Scientist: The target is a Pseudomonas thioredoxin family protein: MSLRPVTRLDQLQALLDDCTRQRPAMVMVGSASCPPCCTMHPGVARLGSQHPQVDFHYFNVDLFEDHPQEPALTLLFQSLSLHYLPSHILLPVAGPNLVVCATSITRLIDALTEHHILRRAPFHARRPDHRLLQRHRPRPRRQLQVRRLRRVGDRAQGR

The starting binder is a nanobody, numbered sequentially along its chain: QVQLVESGGGVVQPGRSLRLSCAASGSFSVVSKMGWYRQAPGKQRELVASIRVLFGLMNYADSVKGRFTISRDNSKNTMYLQMNSLKPEDTAVYYCYARELNPSGSGPDAYPTYWGQGTQVTVSS

Structure prediction before any mutation:
């Protein structure tokens, strides 16, 4: 299964609290009513198929509409500073869990590589045309920052 | 305890626009979902549009997609329904509603829903 559904709040909390994981993981948080989520979902599923050493999950907030646990879910997301959809909870083997907001697969791959969820590809393993871009220095120092959505302000998406 | 008051209804010609308002007493931060239903004569009440407080996720009936836009102004405790390109089949009493974020009781109806009094929208020449 390329994206494992997380359908219960206790299931999500167990993933977040796991201090002993031996495999890096990620949870995409999304909704069918969120167009960027729908656009991104097939690409994230492909990443899950391409990287069997990483556990990719999908958490659909629609399952909690009119649900008794919706208040608890809301508080959990506030505690994570998870304010936008789609958001991705990065679960590395070592180091803290992180929340990033990425609406493109390329940006997500950069974040997953920066935070040791994915391995960095060897430079000559890139796409053939990409080797030309490497010689044009296509941002070899493109350091990915941990991007946490802390505010609703000008970082709000899905509107 | 949220009280809801609609305004902005009226009689308009086809193709014109109206904006409905729903003013709430109380705080929108205590509700989980809010929106608009409508009821035409001889028909059942149907959902028109809703906003879920979690992430501001919006839903629309197929019959109004692309024509109607729901929005909130938290600073005024007010929700709006912008209705463009109105058709005679949009003629109905429009009700705003709000659903509580937290249950107030036990059992199957633990999540209270508050309704406005309704405002008439009539689209005719």
């Amino acid at each position: 299964m390329s994206l494992r559904p997380v359908t219960r709040l206790d299931q999500l909390q167990a993933l977040l609290d796991d201090c002993t994981r031996q495999r890096p993981a990620m949870v995409m948080v999304g909704s069918a009513s969120c167009p960027p989520c729908c656009t991104m979902h097939p690409g994230v599923a492909r990443l899950g198929s391409q990287h069997p050493q990483v556990d990719f999950h999908y958490f659909n907030v629609d399952l909690f509409e009119d649900h008794p646990q919706e208040p608890a879910l809301t508080l959990l997301f506030q505690s994570l500073s998870l304010h936008y959809l789609p958001s991705h909870i990065l679960l590395p083997v070592a180091g803290p869990n992180l929340v990033v907001c990425a609406t493109s697969i390329t940006r997500l791959i950069d974040a997953l590589t920066e935070h040791h969820i994915l391995r960095r590809a060897p430079f000559h393993a890139r796409r053939p045309d990409h080797r030309l871009l490497q010689r044009h220095r296509p941002r070899p120092r493109r350091q990915l920052q941990v991007r946490r959505l802390r505010r609703v302000g000008d970082r709000a998406q899905g509107r | 305890q949220v009280q809801l008051v609609e305004s902005g209804g009226g009689v308009v010609q086809p193709g014109r626009s109206l904006r409905l308002s729903c003013a709430a007493s109380g705080s929108f931060s205590v509700v989980s979902k809010m929106g608009w239903y409508r009821q035409a004569p001889g028909k059942q009440r149907e959902l028109v549009a809703s906003i879920r407080v979690l992430f501001g996720l919006m839903n629309y009936a197929d019959s109004v997609k692309g024509r109607f836009t729901i929005s909130r102004d938290n600073s005024k405790n007010t929700m709006y329904l912008q209705m463009n390109s109105l058709k005679p089949e949009d003629t109905a009493v429009y009700y705003c509603y709000a659903r509580e974020l937290n249950p107030s009781g036990s059992g199957p109806d633990a999540y209270p829903t508050y309704w406005g009094q309704g405002t008439q929208v009539t689209v005719s020449s």

Colleague: All structures and outcomes here are computed, with no measurements behind them.

Scientist: What is the expected effect of swapping the binder's Phe55 to Met?

Colleague: It is expected to diminish binding, so the starting design remains our reference. In CDR2, Phe55 rests against the target's Phe77, Leu82, His83, Tyr84 and Leu85. Met keeps all but Phe77, and its flexible chain may be costlier to hold in place.

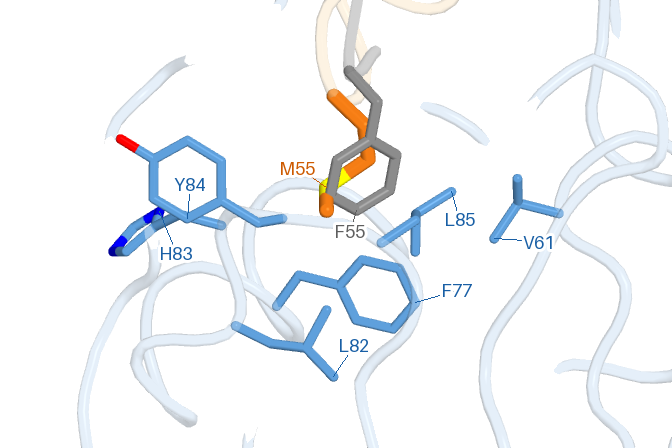
Phe55 to Met, with the old side chain gray, the new one orange, and target residues including Phe77 and Leu85 blue. Dashes in these pictures mark polar contacts in a single prediction; the text goes by what most predictions agree on, which may be fewer bonds.

Scientist: Does combining Ser32 to Tyr, Leu101 to Ile, Asp109 to Asn and Pro112 to Ile disrupt association?

Colleague: No, association is predicted to improve, and this mutant becomes the reference. In CDR1, Ser32 only grazes the target's Glu70, whereas the larger Tyr covers Glu70, Pro71 and Thr74. In CDR3, Ile101 keeps the target's Pro71 and adds Thr74 and Leu75. Binder positions 109 and 112 make no lasting contact before or after. Fuller coverage of this helix may explain the gain, though the swaps aren't separated here.

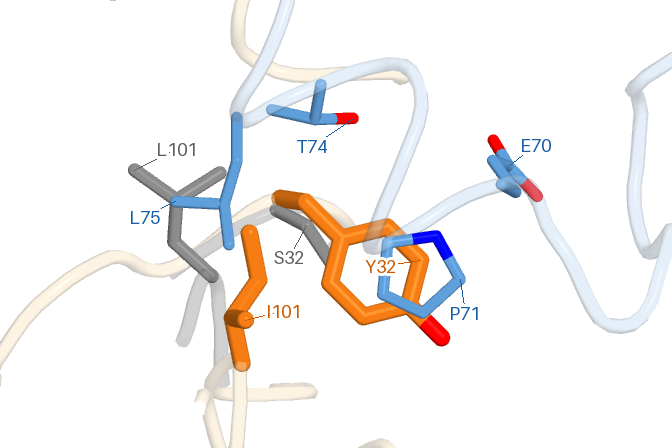
Leu101 to Ile and Ser32 to Tyr by target Glu70, Pro71, Thr74 and Leu75, with the old binder overlaid on the new pose.

Scientist: Should I expect Val30 to Lys, Phe55 to Tyr, Leu57 to Ile and Asn59 to Asp together to leave binding intact, or change it?

Colleague: Expect a large change for the worse. Lys30 loses valine's faint contact with the target's Gln78. Tyr55 gives up target Leu82, His83 and Tyr84 while gaining Val61, and Ile57 trades target Ser31 for Ser33. Asp59 hydrogen-bonds to Ser33 instead of the target's Glu65, whose negative charge stays close by. Repulsion is plausible, but no single swap can be blamed.

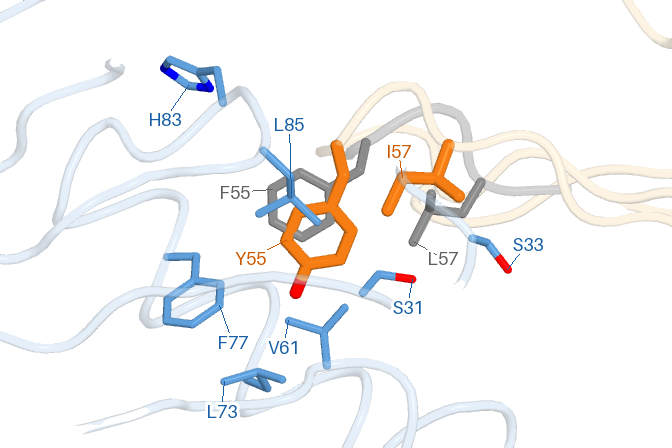
Phe55 to Tyr and Leu57 to Ile near target Ser31, Ser33, Val61, Phe77 and Leu85.

Scientist: True or false: Tyr32 to Lys, Leu54 to Gly, Leu57 to Phe and Ile101 to Val together would favor binding over the reference.

Colleague: False; predicted binding is far worse. In the reference, Tyr32 and Ile101 cover the target helix around Pro71, Leu54 meets target Phe77 and His83, and Leu57 meets target Ser31 and Leu85. The mutant can't be placed reliably, so its new contacts are unknown.

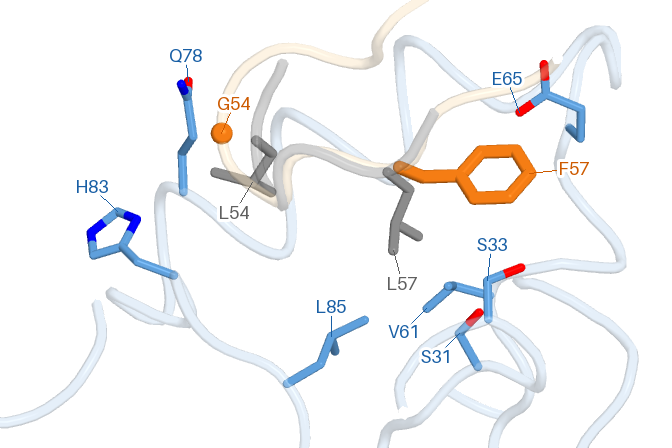
Leu57 to Phe and Leu54 to Gly near target Ser31, His83 and Leu85, with the mutant overlaid on the earlier pose.

Scientist: What happens when the binder carries Tyr32 to His, Lys33 to Arg, Leu54 to Tyr and Leu57 to Arg?

Colleague: Predicted binding deteriorates sharply. These swaps alter both of those CDR2 leucines, the ring at 32, and the lysine that forms salt bridges with the target's Glu65, Asp66 and Glu70. No trustworthy arrangement emerges to show which matters most.

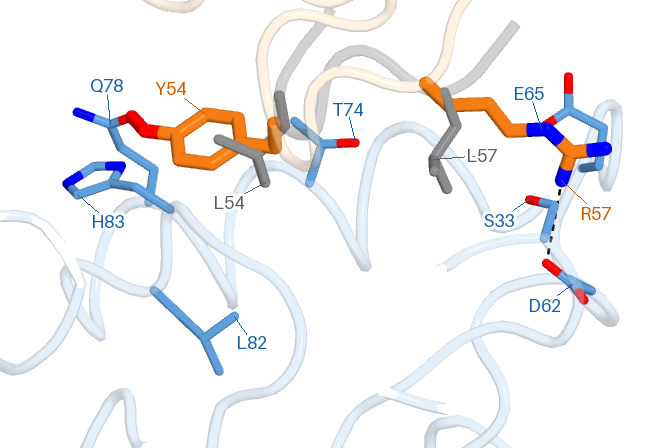
Leu54 to Tyr and Leu57 to Arg with target Asp62, Glu65, Gln78 and His83.

Scientist: What is the predicted consequence of returning Ile101 to Leu?

Colleague: Decline, and a steep one. Leu still touches the target's Pro71 and Thr74 but misses Leu75. The binder's Tyr32 also loses Thr74, and its Arg52 loses a salt bridge to target Glu65. Since Ile and Leu are isomers, shape probably matters: branching nearer the backbone seems to suit this helix. Ile stays.

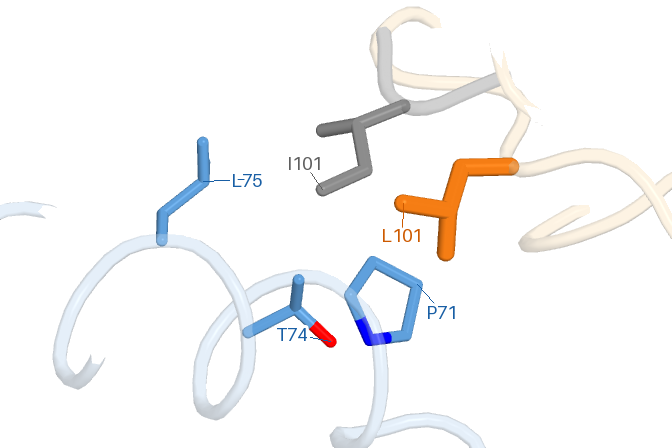
Ile101 to Leu beside target Pro71, Thr74 and Leu75.

Scientist: What effect should Phe55 to His have?

Colleague: It is expected to diminish binding greatly. His keeps the target's Phe77 and Leu85 but lets go of Leu82, His83 and Tyr84. A polar ring is probably a poor match for this largely hydrophobic patch.

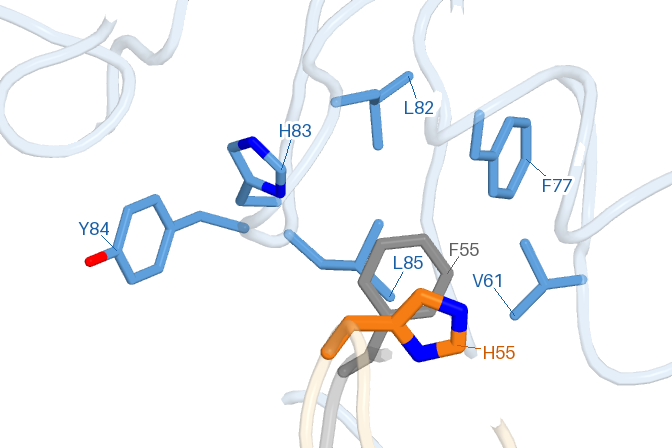
Phe55 to His among target Phe77, Leu82, His83, Tyr84 and Leu85.

Scientist: Does Gly107 to Asp disrupt association?

Colleague: No, modelled association improves, making this the new reference. Neither Gly nor Asp at this CDR3 position holds a contact with the target. The binder shifts, bringing its Arg52 against target Phe64 and its Asn109 against target Gln69 and Pro71, while its Ala110 leaves Pro71. Replacing a flexible glycine may reshape the loop, but no direct contact explains the gain.

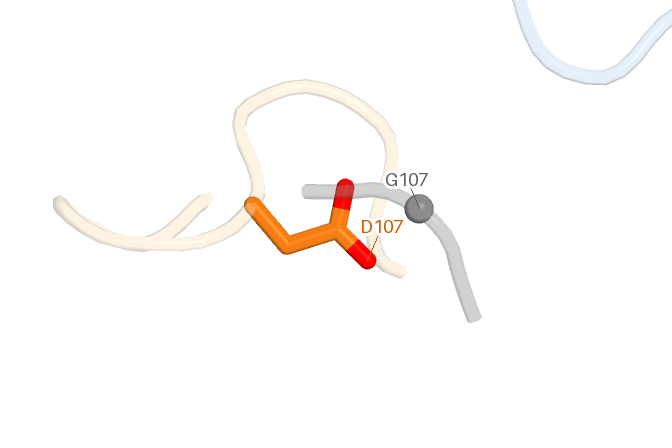
Gly107 to Asp, with the old binder overlaid on the new pose and no target residue near enough to draw.

Scientist: Would Val30 to Asn with Phe55 to Ile leave binding intact, or change it?

Colleague: The prediction is a change for the better, and both swaps join the reference. Val30 merely leans on the target's Gln78, whereas the Asn amide hydrogen-bonds to it. Ile55 covers less than Phe, keeping target Leu85 and adding Val61, both good partners for an aliphatic side chain. Meanwhile the binder's Leu54 gains target Thr74 and Gln78. Either swap, or both, could be responsible.

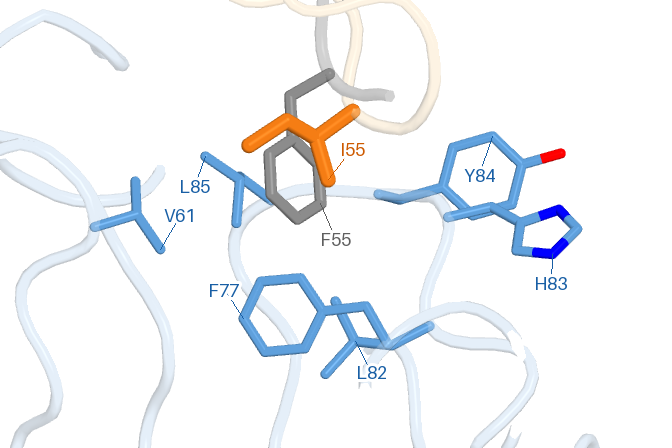
Phe55 to Ile near target Val61, Phe77, His83 and Leu85.

Scientist: True or false: Ser50 to Trp would favor binding.

Colleague: False; it is predicted to disfavor binding strongly. Ser50, in CDR2, hardly reaches the target's Glu65, while Trp presses against it and donates a hydrogen bond. However, the binder's Arg52 loses its hold on target Val61, and its Tyr32 loses target Pro71. The added bulk seems to displace more useful contacts.

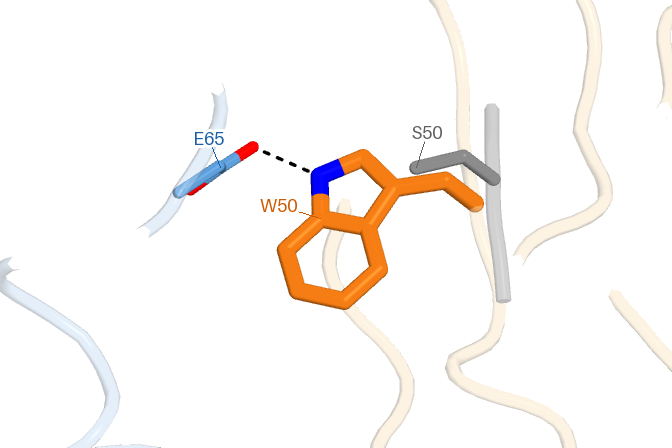
Ser50 to Trp beside target Glu65.

Scientist: What happens with Ser50 to Arg plus Asn59 to Ile?

Colleague: Computed binding deteriorates badly. Arg50 adds salt bridges to the target's Glu65 and Asp66, while Ile59 only brushes Glu65, where Asn sits against it. The binder's Arg52 again loses target Val61, and its Leu54 loses target His83. Crowding may outweigh the matching charges, although the swap at 59 could also contribute.

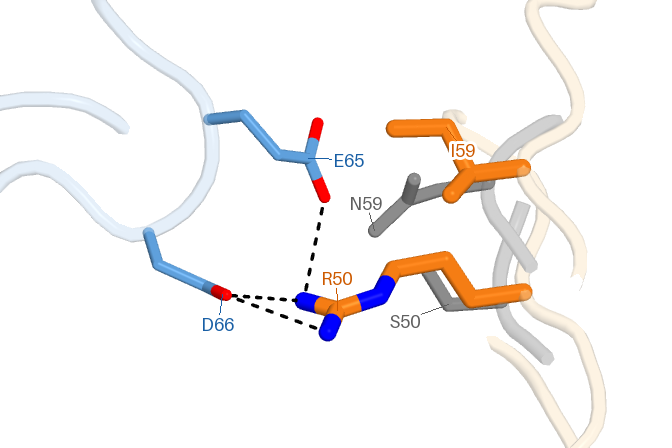
Ser50 to Arg and Asn59 to Ile near target Glu65 and Asp66.

Scientist: Can you give me a verdict on Lys33 to Val?

Colleague: Decline, predicted to be large. Lys33 reaches from CDR1 to the target's acidic Glu65, Asp66 and Glu70. Short, neutral Val loses those salt bridges and finds no stable partner. The binder's Asn30 and Arg52 also lose their hydrogen bonds to target Gln78 and Val61, suggesting that the lysine anchors the wider interface.

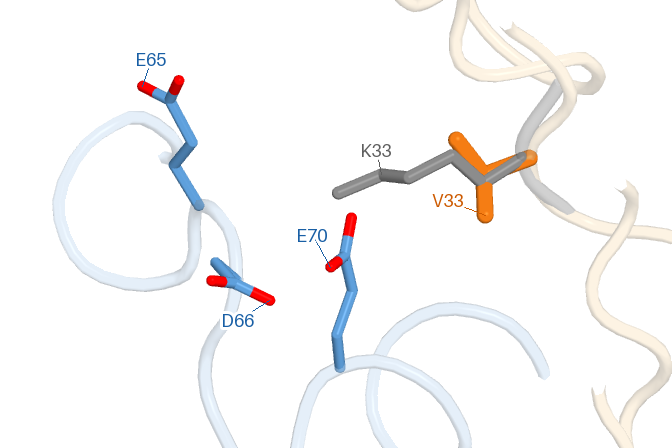
Lys33 to Val with target Glu65, Asp66 and Glu70.

Scientist: What is the expected effect of Leu57 to Ile alone?

Colleague: Essentially none is expected, so the reference keeps Leu. Both side chains lie against the target's Ser31, and Ile also reaches Leu85 without an evident benefit. This position appears to tolerate either shape.

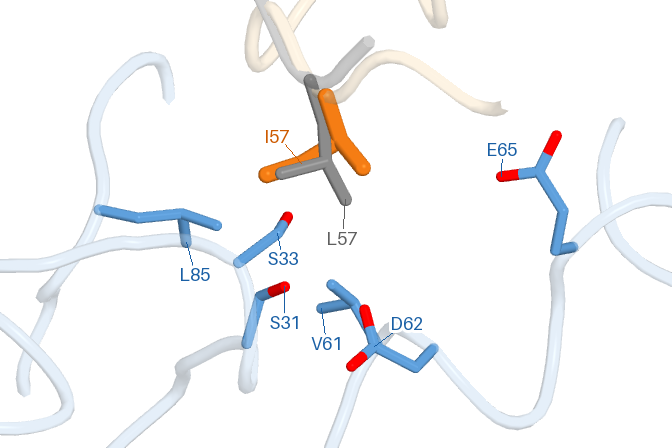
Leu57 to Ile near target Ser31, Ser33 and Leu85.

Scientist: Does Arg52 to Ala disrupt association?

Colleague: Yes, predicted association weakens. Arg52 lies against the target's Val61, hydrogen-bonds to its backbone, and pairs with Glu65 and Glu70. Ala has neither the reach nor the charge for this. The binder shifts, and its Arg99 loses a salt bridge to target Asp66. A new hydrogen bond from binder Asn59 to Glu65 apparently doesn't compensate.

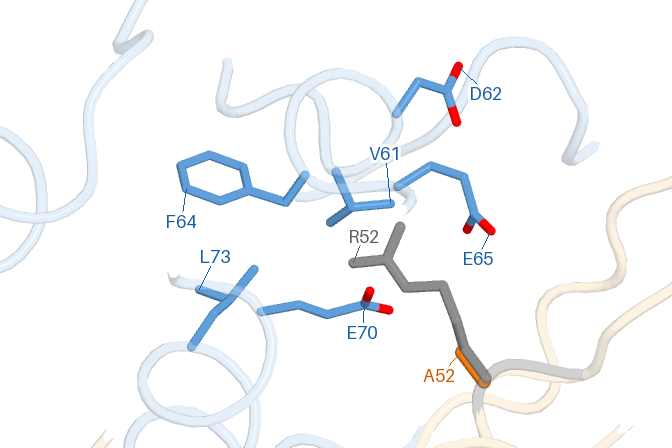
Arg52 to Ala near target Val61, Glu65 and Glu70.

Scientist: Should I expect Tyr32 to His alone to leave binding intact?

Colleague: No, expect it to become much worse. His keeps the target's Glu70 and Thr74, even hydrogen-bonding to Thr74, but loses Pro71. The salt bridge from binder Arg99 to target Asp66 also goes. Aromatic rings often stack well on proline, so the larger Tyr ring may be worth more than the added bond.

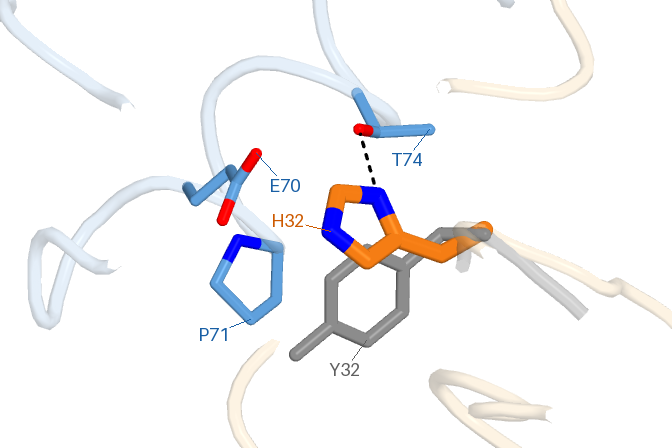
Tyr32 to His beside target Glu70, Pro71 and Thr74.

Scientist: Which design comes out best overall?

Colleague: The one carrying Val30 to Asn, Ser32 to Tyr, Phe55 to Ile, Leu101 to Ile, Gly107 to Asp, Asp109 to Asn and Pro112 to Ile. It is predicted to bind far better than the start, with a confidently modelled interface.

Its sequence is: QVQLVESGGGVVQPGRSLRLSCAASGSFSNVYKMGWYRQAPGKQRELVASIRVLIGLMNYADSVKGRFTISRDNSKNTMYLQMNSLKPEDTAVYYCYAREINPSGSDPNAYITYWGQGTQVTVSS

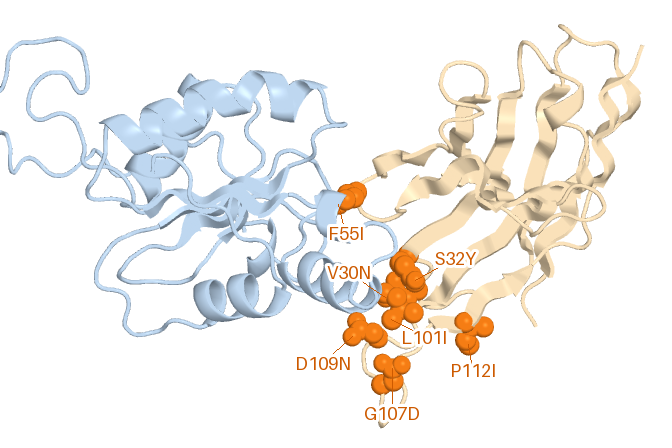
The final complex, with the target pale blue, the binder pale orange, and side chains that differ from the start as orange spheres.

Scientist: So what does this target want from a binder?

Colleague: The predictions favor long, positive side chains facing its acidic Glu65, Asp66 and Glu70. The binder's Lys33 and Arg52 supply these, along with Arg99, which isn't varied here. Against the target helix from Glu70 to Leu75, they favor a large aromatic at binder position 32 and Ile over Leu at 101.

Near the target's Val61, Phe77 and Leu85, they favor hydrophobic CDR2 residues: Leu54, Leu or Ile at 57, and Phe or Ile at 55. Ile55 is supported only together with Asn30, which hydrogen-bonds to target Gln78. The binder's Asp107 appears to help indirectly.

They disfavor His at 32 or 55, Met at 55, removing the charged side chains at 33 or 52, and bulk at 50, where new contacts come at the expense of existing ones.